The target was 1,4-dihydroxy-2-naphthoyl-CoA hydrolase from Prochlorococcus marinus: MKPADWLILQKKVRFGDCDSAGVIHFHNLLKWSHEAWEESIEIYGIPSQDIFPDFSIRKSQIIFPIVNCEANFLAPIKIGDLLKVKIVPHKINTHLFQVNSFFIKNGNKVAEGKIIHCSLDIDSRDKIELPDQLERWIEASNVSTNLKEC

The starting design was a 78-residue minibinder: HLPTDADYLRFRIVINFPEDPGFNIPGVDLVAFVAERAATRAMRERAGTGVRDVDVTLTLDQEETAALRAAFEEARRQ

Here is the predicted structure of the unmutated complex.
Amino acid sequence: MKPADWLILQKKVRFGDCDSAGVIHFHNLLKWSHEAWEESIEIYGIPSQDIFPDFSIRKSQIIFPIVNCEANFLAPIKIGDLLKVKIVPHKINTHLFQVNSFFIKNGNKVAEGKIIHCSLDIDSRDKIELPDQLERWIEASNVSTNLKEC
Amino acid sequence: HLPTDADYLRFRIVINFPEDPGFNIPGVDLVAFVAERAATRAMRERAGTGVRDVDVTLTLDQEETAALRAAFEEARRQ
Repeated sequence: MKPADWLILQKKVRFGDCDSAGVIHFHNLLKWSHEAWEESIEIYGIPSQDIFPDFSIRKSQIIFPIVNCEANFLAPIKIGDLLKVKIVPHKINTHLFQVNSFFIKNGNKVAEGKIIHCSLDIDSRDKIELPDQLERWIEASNVSTNLKEC
Repeated sequence: HLPTDADYLRFRIVINFPEDPGFNIPGVDLVAFVAERAATRAMRERAGTGVRDVDVTLTLDQEETAALRAAFEEARRQ
């Protein structure tokens, strides 16, 4: 399995994604950006329940508040469009990671998204290290052929 | 005869949330709500002006985030 297998995703634009004027709801770019990295980690082999527990089945949970986001709309997106979604995750530091998303229609970039997450202990509210699974996913997503690492 | 009339309005929206979330954890649903609200306001303010490009930056403190979460929760009940 190669990085492209979990970093290049697809989004079909549906009727519910657009307002009554046929323009996509602006919030969709950020929702789609978040969904893309959720899907990416599952394809990579990380069950989403290991990262996003939504039940009180564990006594301690790590949450990922959004501390920054950006949305750039560059060209029209309409109902029925099939978008290629390319994501670039990277680690900023021990408790922050970023995912850039690029939305491509017919070979042209039509939108961009960026989300920065902080890793936080839900109980203590301390910033904590990213889970090892996420760090491995980020590292695997950004592997270059670098002989210096030997 | 600029072709910009054939293109939709271009937007850049940036939102910064407090590093200490306090009582209000910014999840994607809240963030999406805030972004849509900001975009809608910007569209309304520019209606009929001929402006093609919008650049919006929000930097929110903890009180502002709490107020937006309350608005988000109220909107969900309706």

The site centered on a target strand, Val67 to Phe73, which paired backbone to backbone with the binder's first strand. The binder's first helix lay against the target's helical residues Phe26, His27, Lys31 and His34, while a binder loop reached toward Pro65, Leu120 and Lys127 of the target. All structures and binding effects here were computed, not measured.

The first mutant was Val28Leu, at a helix position touching target Lys31 and His34. For this variant, predicted affinity held steady. Leucine kept both neighbors and added target Ile66, but some loop packing disappeared, and the starting design remained the current lead.

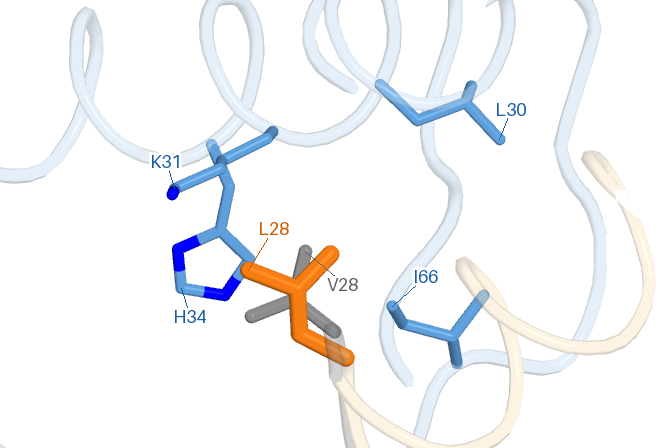
Val28Leu, with the old side chain in gray, the new one in orange, and target Leu30, Lys31, His34 and Ile66 in blue. Dashes in these pictures mark polar contacts in a single prediction; the description keeps to bonds found in a majority of the models.

Pro21Leu replaced a loop proline that rested on target Leu120. The predicted call was reduced binding. Leucine met target Pro65 instead, and binder Tyr8 lost its hydrogen bond to target Ala75. Proline's rigidity may have helped position the loop, and it stayed.

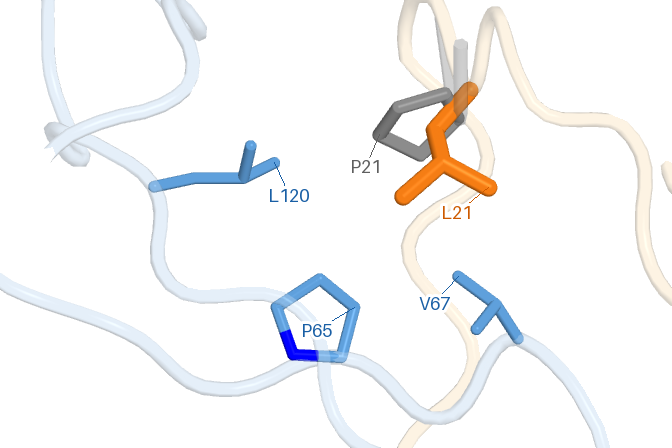
Pro21Leu beside target Pro65, Val67 and Leu120.

Next came Tyr8Phe/Gly22Asp/Val28Leu/Ala39Ser. In the binder's loops, Tyr8 lay along target Phe73 to Pro76, hydrogen-bonding to the Ala75 backbone, and Gly22 grazed target Arg125. In the helix, Val28 touched target Lys31 and His34, and Ala39 touched target Phe26. With all four in place, modelled binding stayed level, so none was kept. Phe8 preserved the packing but lacked the hydroxyl for the hydrogen bond, Asp22 made a backbone hydrogen bond to target Arg125, and both helix positions kept their partners. Gains and losses may have cancelled.

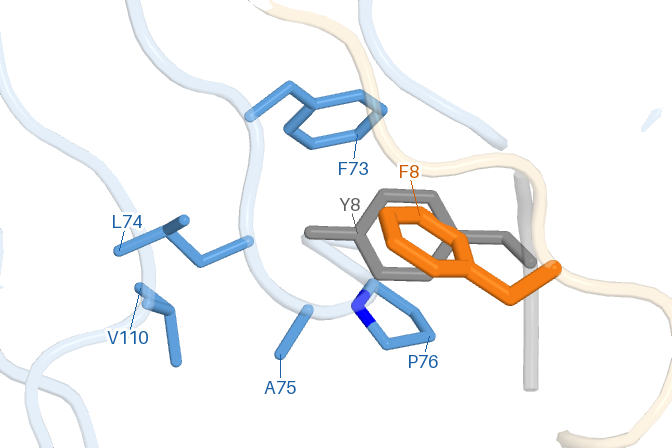
Tyr8Phe beside target Phe73, Leu74, Ala75 and Pro76.

Ile13Leu altered a strand residue whose contact was a backbone hydrogen bond with target Ala71. The bottom line was slightly improved predicted binding, making this the current lead. Leucine kept that bond and also reached target Phe26. Moving the side chain's branch point outward probably suited the distance to that ring.

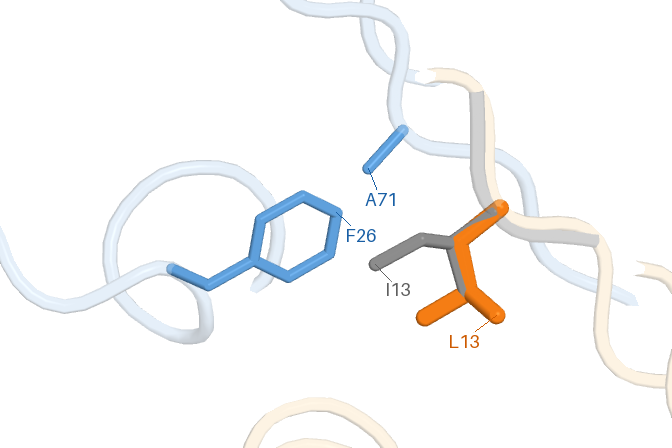
Ile13Leu with target Phe26 and Ala71.

Leu2Arg changed a residue in the binder's opening loop that had no lasting contact with the target. The variant's computed affinity held steady, and it was set aside. Arginine found no stable partner either, which likely explained the indifference.

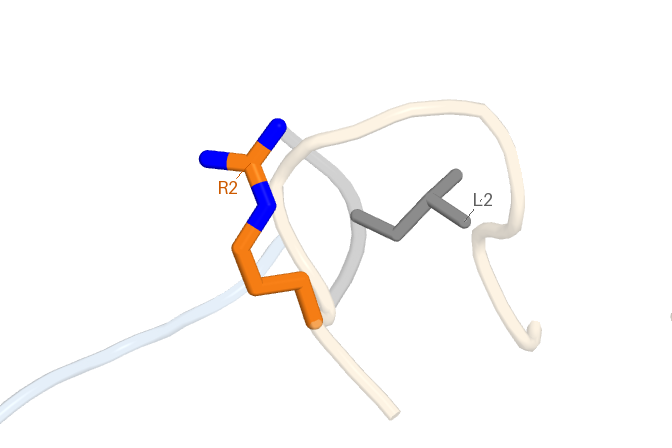
Leu2Arg, with the old binder laid onto the new pose and no target residue near enough to draw.

Arg10Val changed a strand residue that only brushed target Phe73 and Leu74. The prediction called for weaker binding, so arginine stayed. Valine still skimmed target Phe73, and binder Pro21 came away from target Pro65, but these small shifts did not clearly explain the decline.

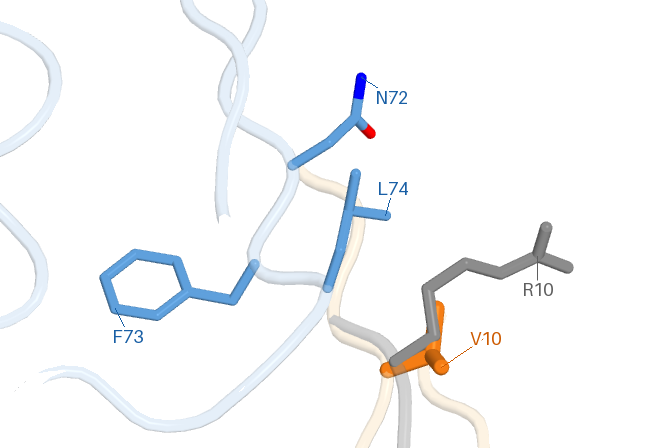
Arg10Val near target Asn72, Phe73 and Leu74.

Arg12His replaced the strand arginine that formed a salt bridge with target Glu70 and leaned on target Asn72. With histidine in place, predicted binding fell, and the mutant was dropped. A hydrogen bond replaced the salt bridge, while binder Phe11 and Leu13 lost touch with target Phe26. Shorter and mostly uncharged, histidine was probably a poorer partner for glutamate.

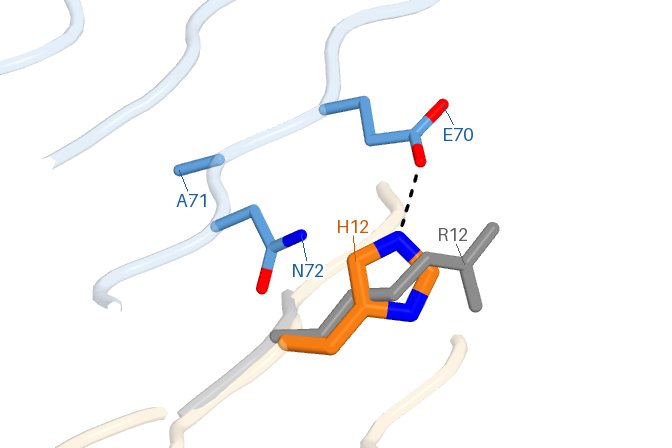
Arg12His opposite target Glu70, Ala71 and Asn72.

Arg10Ser/Phe23Glu/Gly27Asp/Thr40Arg changed the rim of the interface. Strand residue Arg10 brushed target Phe73 and Leu74, loop residues Phe23 and Gly27 grazed target Arg125 and Ile66 respectively, and helix residue Thr40 had no regular partner. The net result was slightly better predicted binding, and all four joined the current lead. The new residues made only glancing contacts, including Arg40 with target His25. A more polar rim may have helped, but no single replacement could be credited.

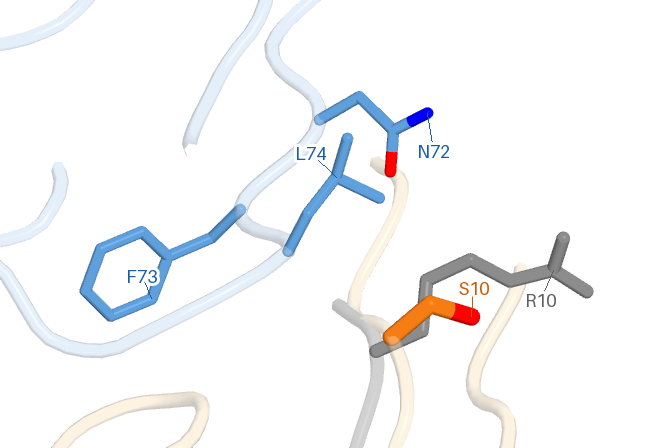
Arg10Ser near target Asn72, Phe73 and Leu74.

Leu2Arg was then tried on this new background, where Leu2 still lacked a consistent target contact. For this variant, expected affinity was unchanged, and leucine stayed. Arginine again engaged nothing steadily, although binder Tyr8 settled against target Leu74 and Ala75.

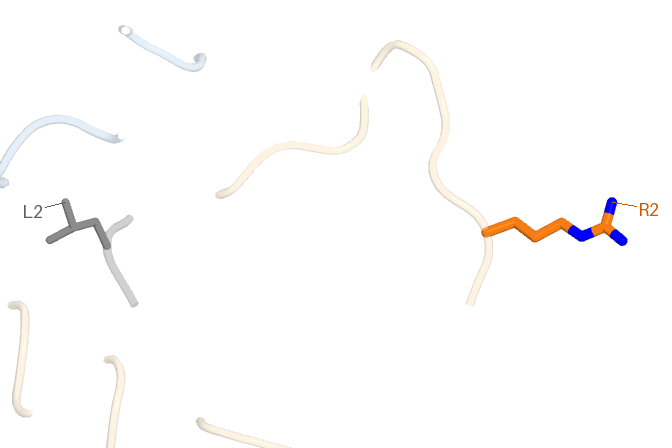
Leu2Arg, with the old binder overlaid on the new pose and no target residue within drawing range.

Asp5Leu replaced an aspartate in the opening loop that just reached target Val23. The predicted call was enhanced binding, and this became the current lead. Leucine nestled against target Phe26 and Phe73, binder Phe11 also gained contact with that Phe73, and binder Thr4 hydrogen-bonded to target Asp19. The aromatic patch probably welcomed a hydrophobic side chain, whereas a carboxylate would be costly to bury there.

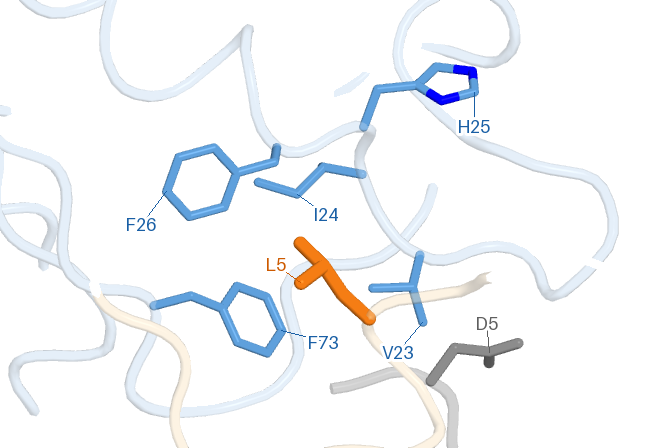
Asp5Leu, with the old binder laid onto the new pose, beside target Val23, Ile24, His25, Phe26 and Phe73.

Ala39Leu enlarged a helix residue facing target Phe26. With leucine there, modelled binding fell, so alanine stayed. Leucine touched the same ring, but binder Thr4, Phe11 and Glu19 lost their respective hydrogen bond, packing and salt bridge with target Asp19, Phe73 and Lys127. The extra bulk may have nudged the binder out of position.

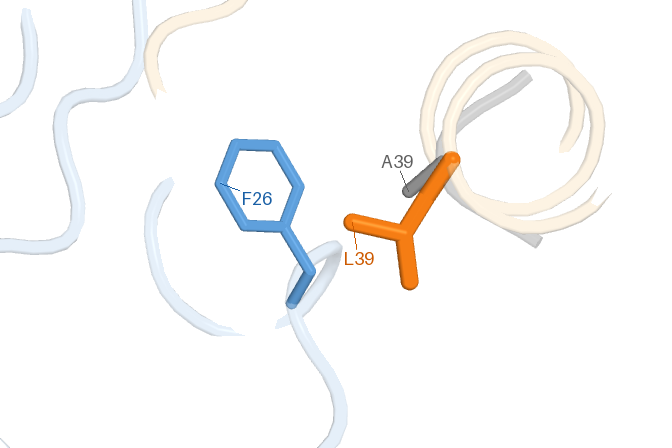
Ala39Leu against target Phe26.

Glu36Tyr replaced a helix glutamate that touched target His25 and His27 and hydrogen-bonded to the His27 side chain and the backbone of Phe26 and His27. On balance, predicted binding was unaffected, and glutamate was retained. Tyrosine gave up those bonds and simply lay against target His27. New packing elsewhere, on target Pro65 and Leu30, may have compensated.

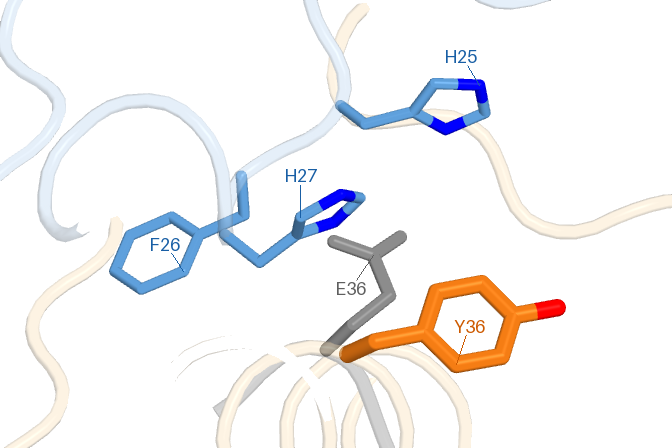
Glu36Tyr beside target His25, Phe26 and His27.

Val28Leu returned, with the helix valine now touching only target His34. The variant's predicted affinity held steady, and it was not adopted. Leucine added contact with target Lys31, suggesting room for a larger side chain but little reward for it.

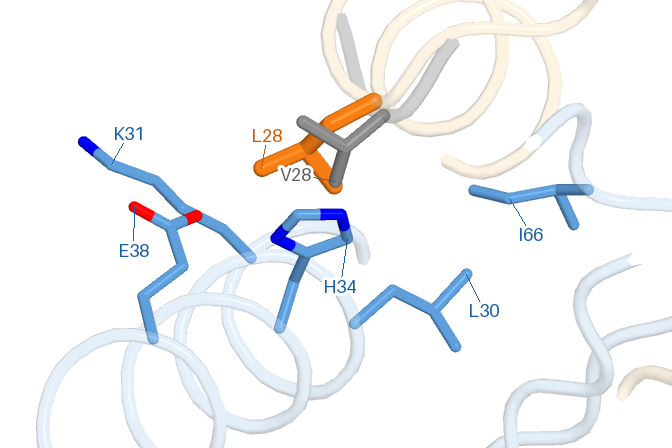
Val28Leu among target Leu30, Lys31, His34, Glu38 and Ile66.

Ala6Ile changed an opening-loop residue resting on target Val23. The computed verdict was no effect on binding, so alanine stayed. Isoleucine met the same valine and no new partner, so its extra carbons apparently added little.

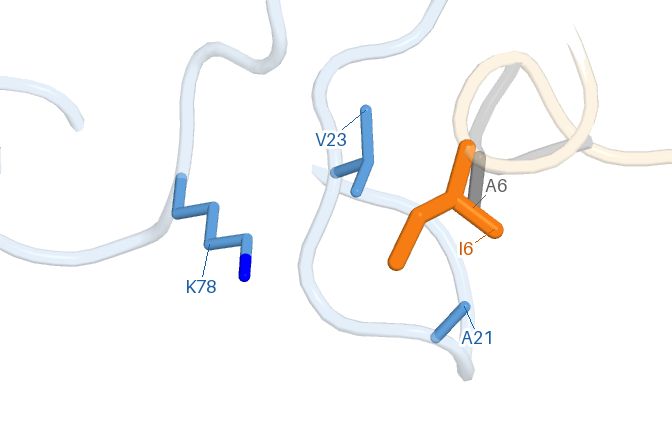
Ala6Ile near target Ala21, Val23 and Lys78.

Ser10Leu/Arg12Lys/Pro26Tyr/Arg40Ser spanned strand, loop and helix. Ser10 skimmed target Phe73, Arg12 engaged target Glu70 and Asn72, Pro26 held target Ile66 through packing and a backbone bond, and Arg40 by now hydrogen-bonded to target His25. With these replacements in place, predicted binding fell, and none was carried forward. Leu10 reached target Leu74, Lys12 kept the salt bridge and Tyr26 added target Pro65, but Ser40 lost its partner. Packing elsewhere on target Phe73, Ile66 and Ile63 also slipped. The losses may have outweighed the gains, though no one replacement could be blamed.

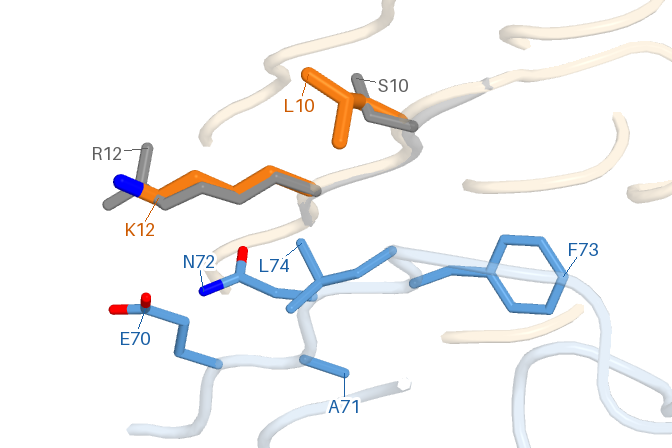
Arg12Lys and Ser10Leu along target Glu70 to Leu74.

Gly22Tyr replaced a loop glycine that made a backbone hydrogen bond to target Arg125. The bottom line was unchanged predicted binding, and glycine stayed. Tyrosine kept the bond and spread across target Pro65, Val67, Cys118, Leu120 and Lys127. However, binder Glu19 lost its salt bridge to that lysine and binder Phe17 left target Ile66, perhaps offsetting the added surface.

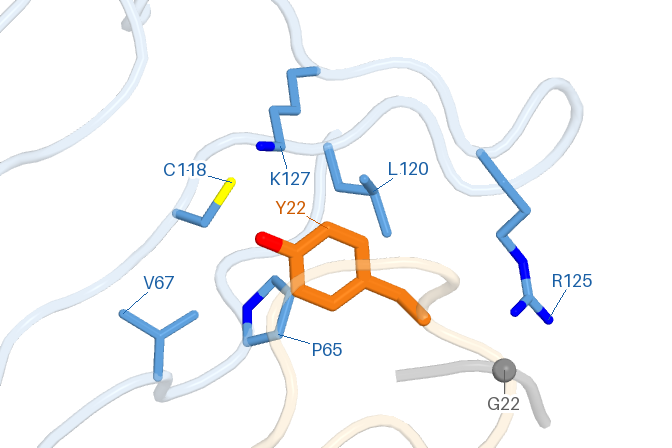
Gly22Tyr among target Pro65, Val67, Cys118, Leu120, Arg125 and Lys127.

Ile25Leu altered a loop residue lying against target Ile63 and Pro65. For this variant, modelled affinity held steady, leaving the current lead in place. Leucine traded target Ile63 for Arg125 while keeping Pro65, apparently an even exchange.

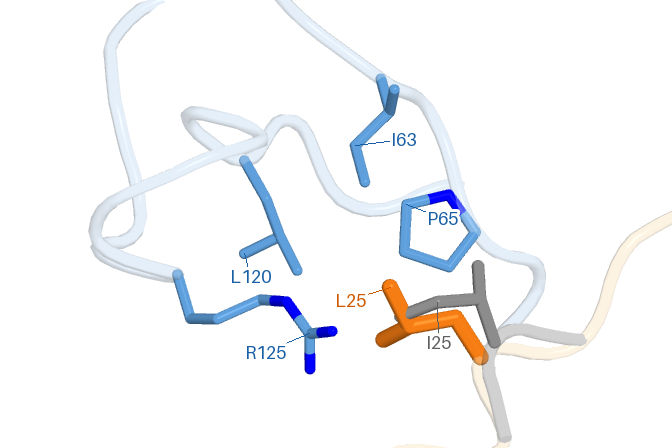
Ile25Leu near target Ile63, Pro65, Leu120 and Arg125.

The best design overall carried Asp5Leu/Arg10Ser/Ile13Leu/Phe23Glu/Gly27Asp/Thr40Arg and was predicted to bind far better than the start, with a confidently modelled interface: HLPTLADYLSFRLVINFPEDPGENIPDVDLVAFVAERAARRAMRERAGTGVRDVDVTLTLDQEETAALRAAFEEARRQ

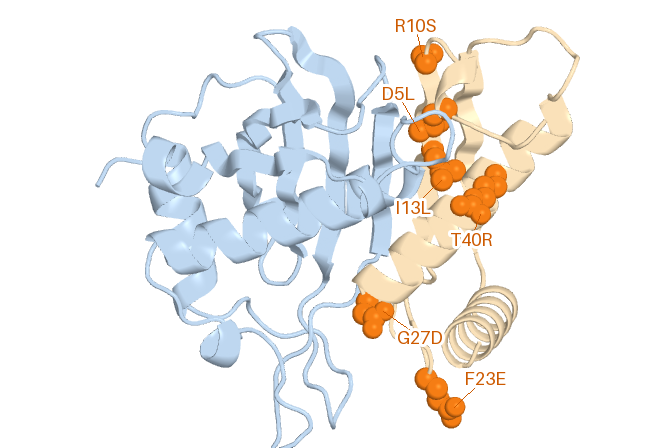
The final complex, with the target in pale blue, the binder in pale orange and side chains that differ from the start as orange spheres.

For this target, the predictions favored a binder strand, Phe11 to Phe17, paired with target Val67 to Phe73, together with hydrophobic cover for target Phe26 and Phe73. Leucine at binder position 5 gave the clearest single gain, and leucine at 13 a slight one. They also favored arginine at 12 opposite target Glu70, proline at 21, a small residue at 39 and, slightly and only as a group, polar residues at 10, 23, 27 and 40. Binder Glu36 supplied hydrogen bonds around target His27, although tyrosine served about as well. The replacements to avoid were valine at 10, histidine at 12 and leucine at 21 or 39, while extra bulk at 6, 22 or 28 brought no predicted benefit.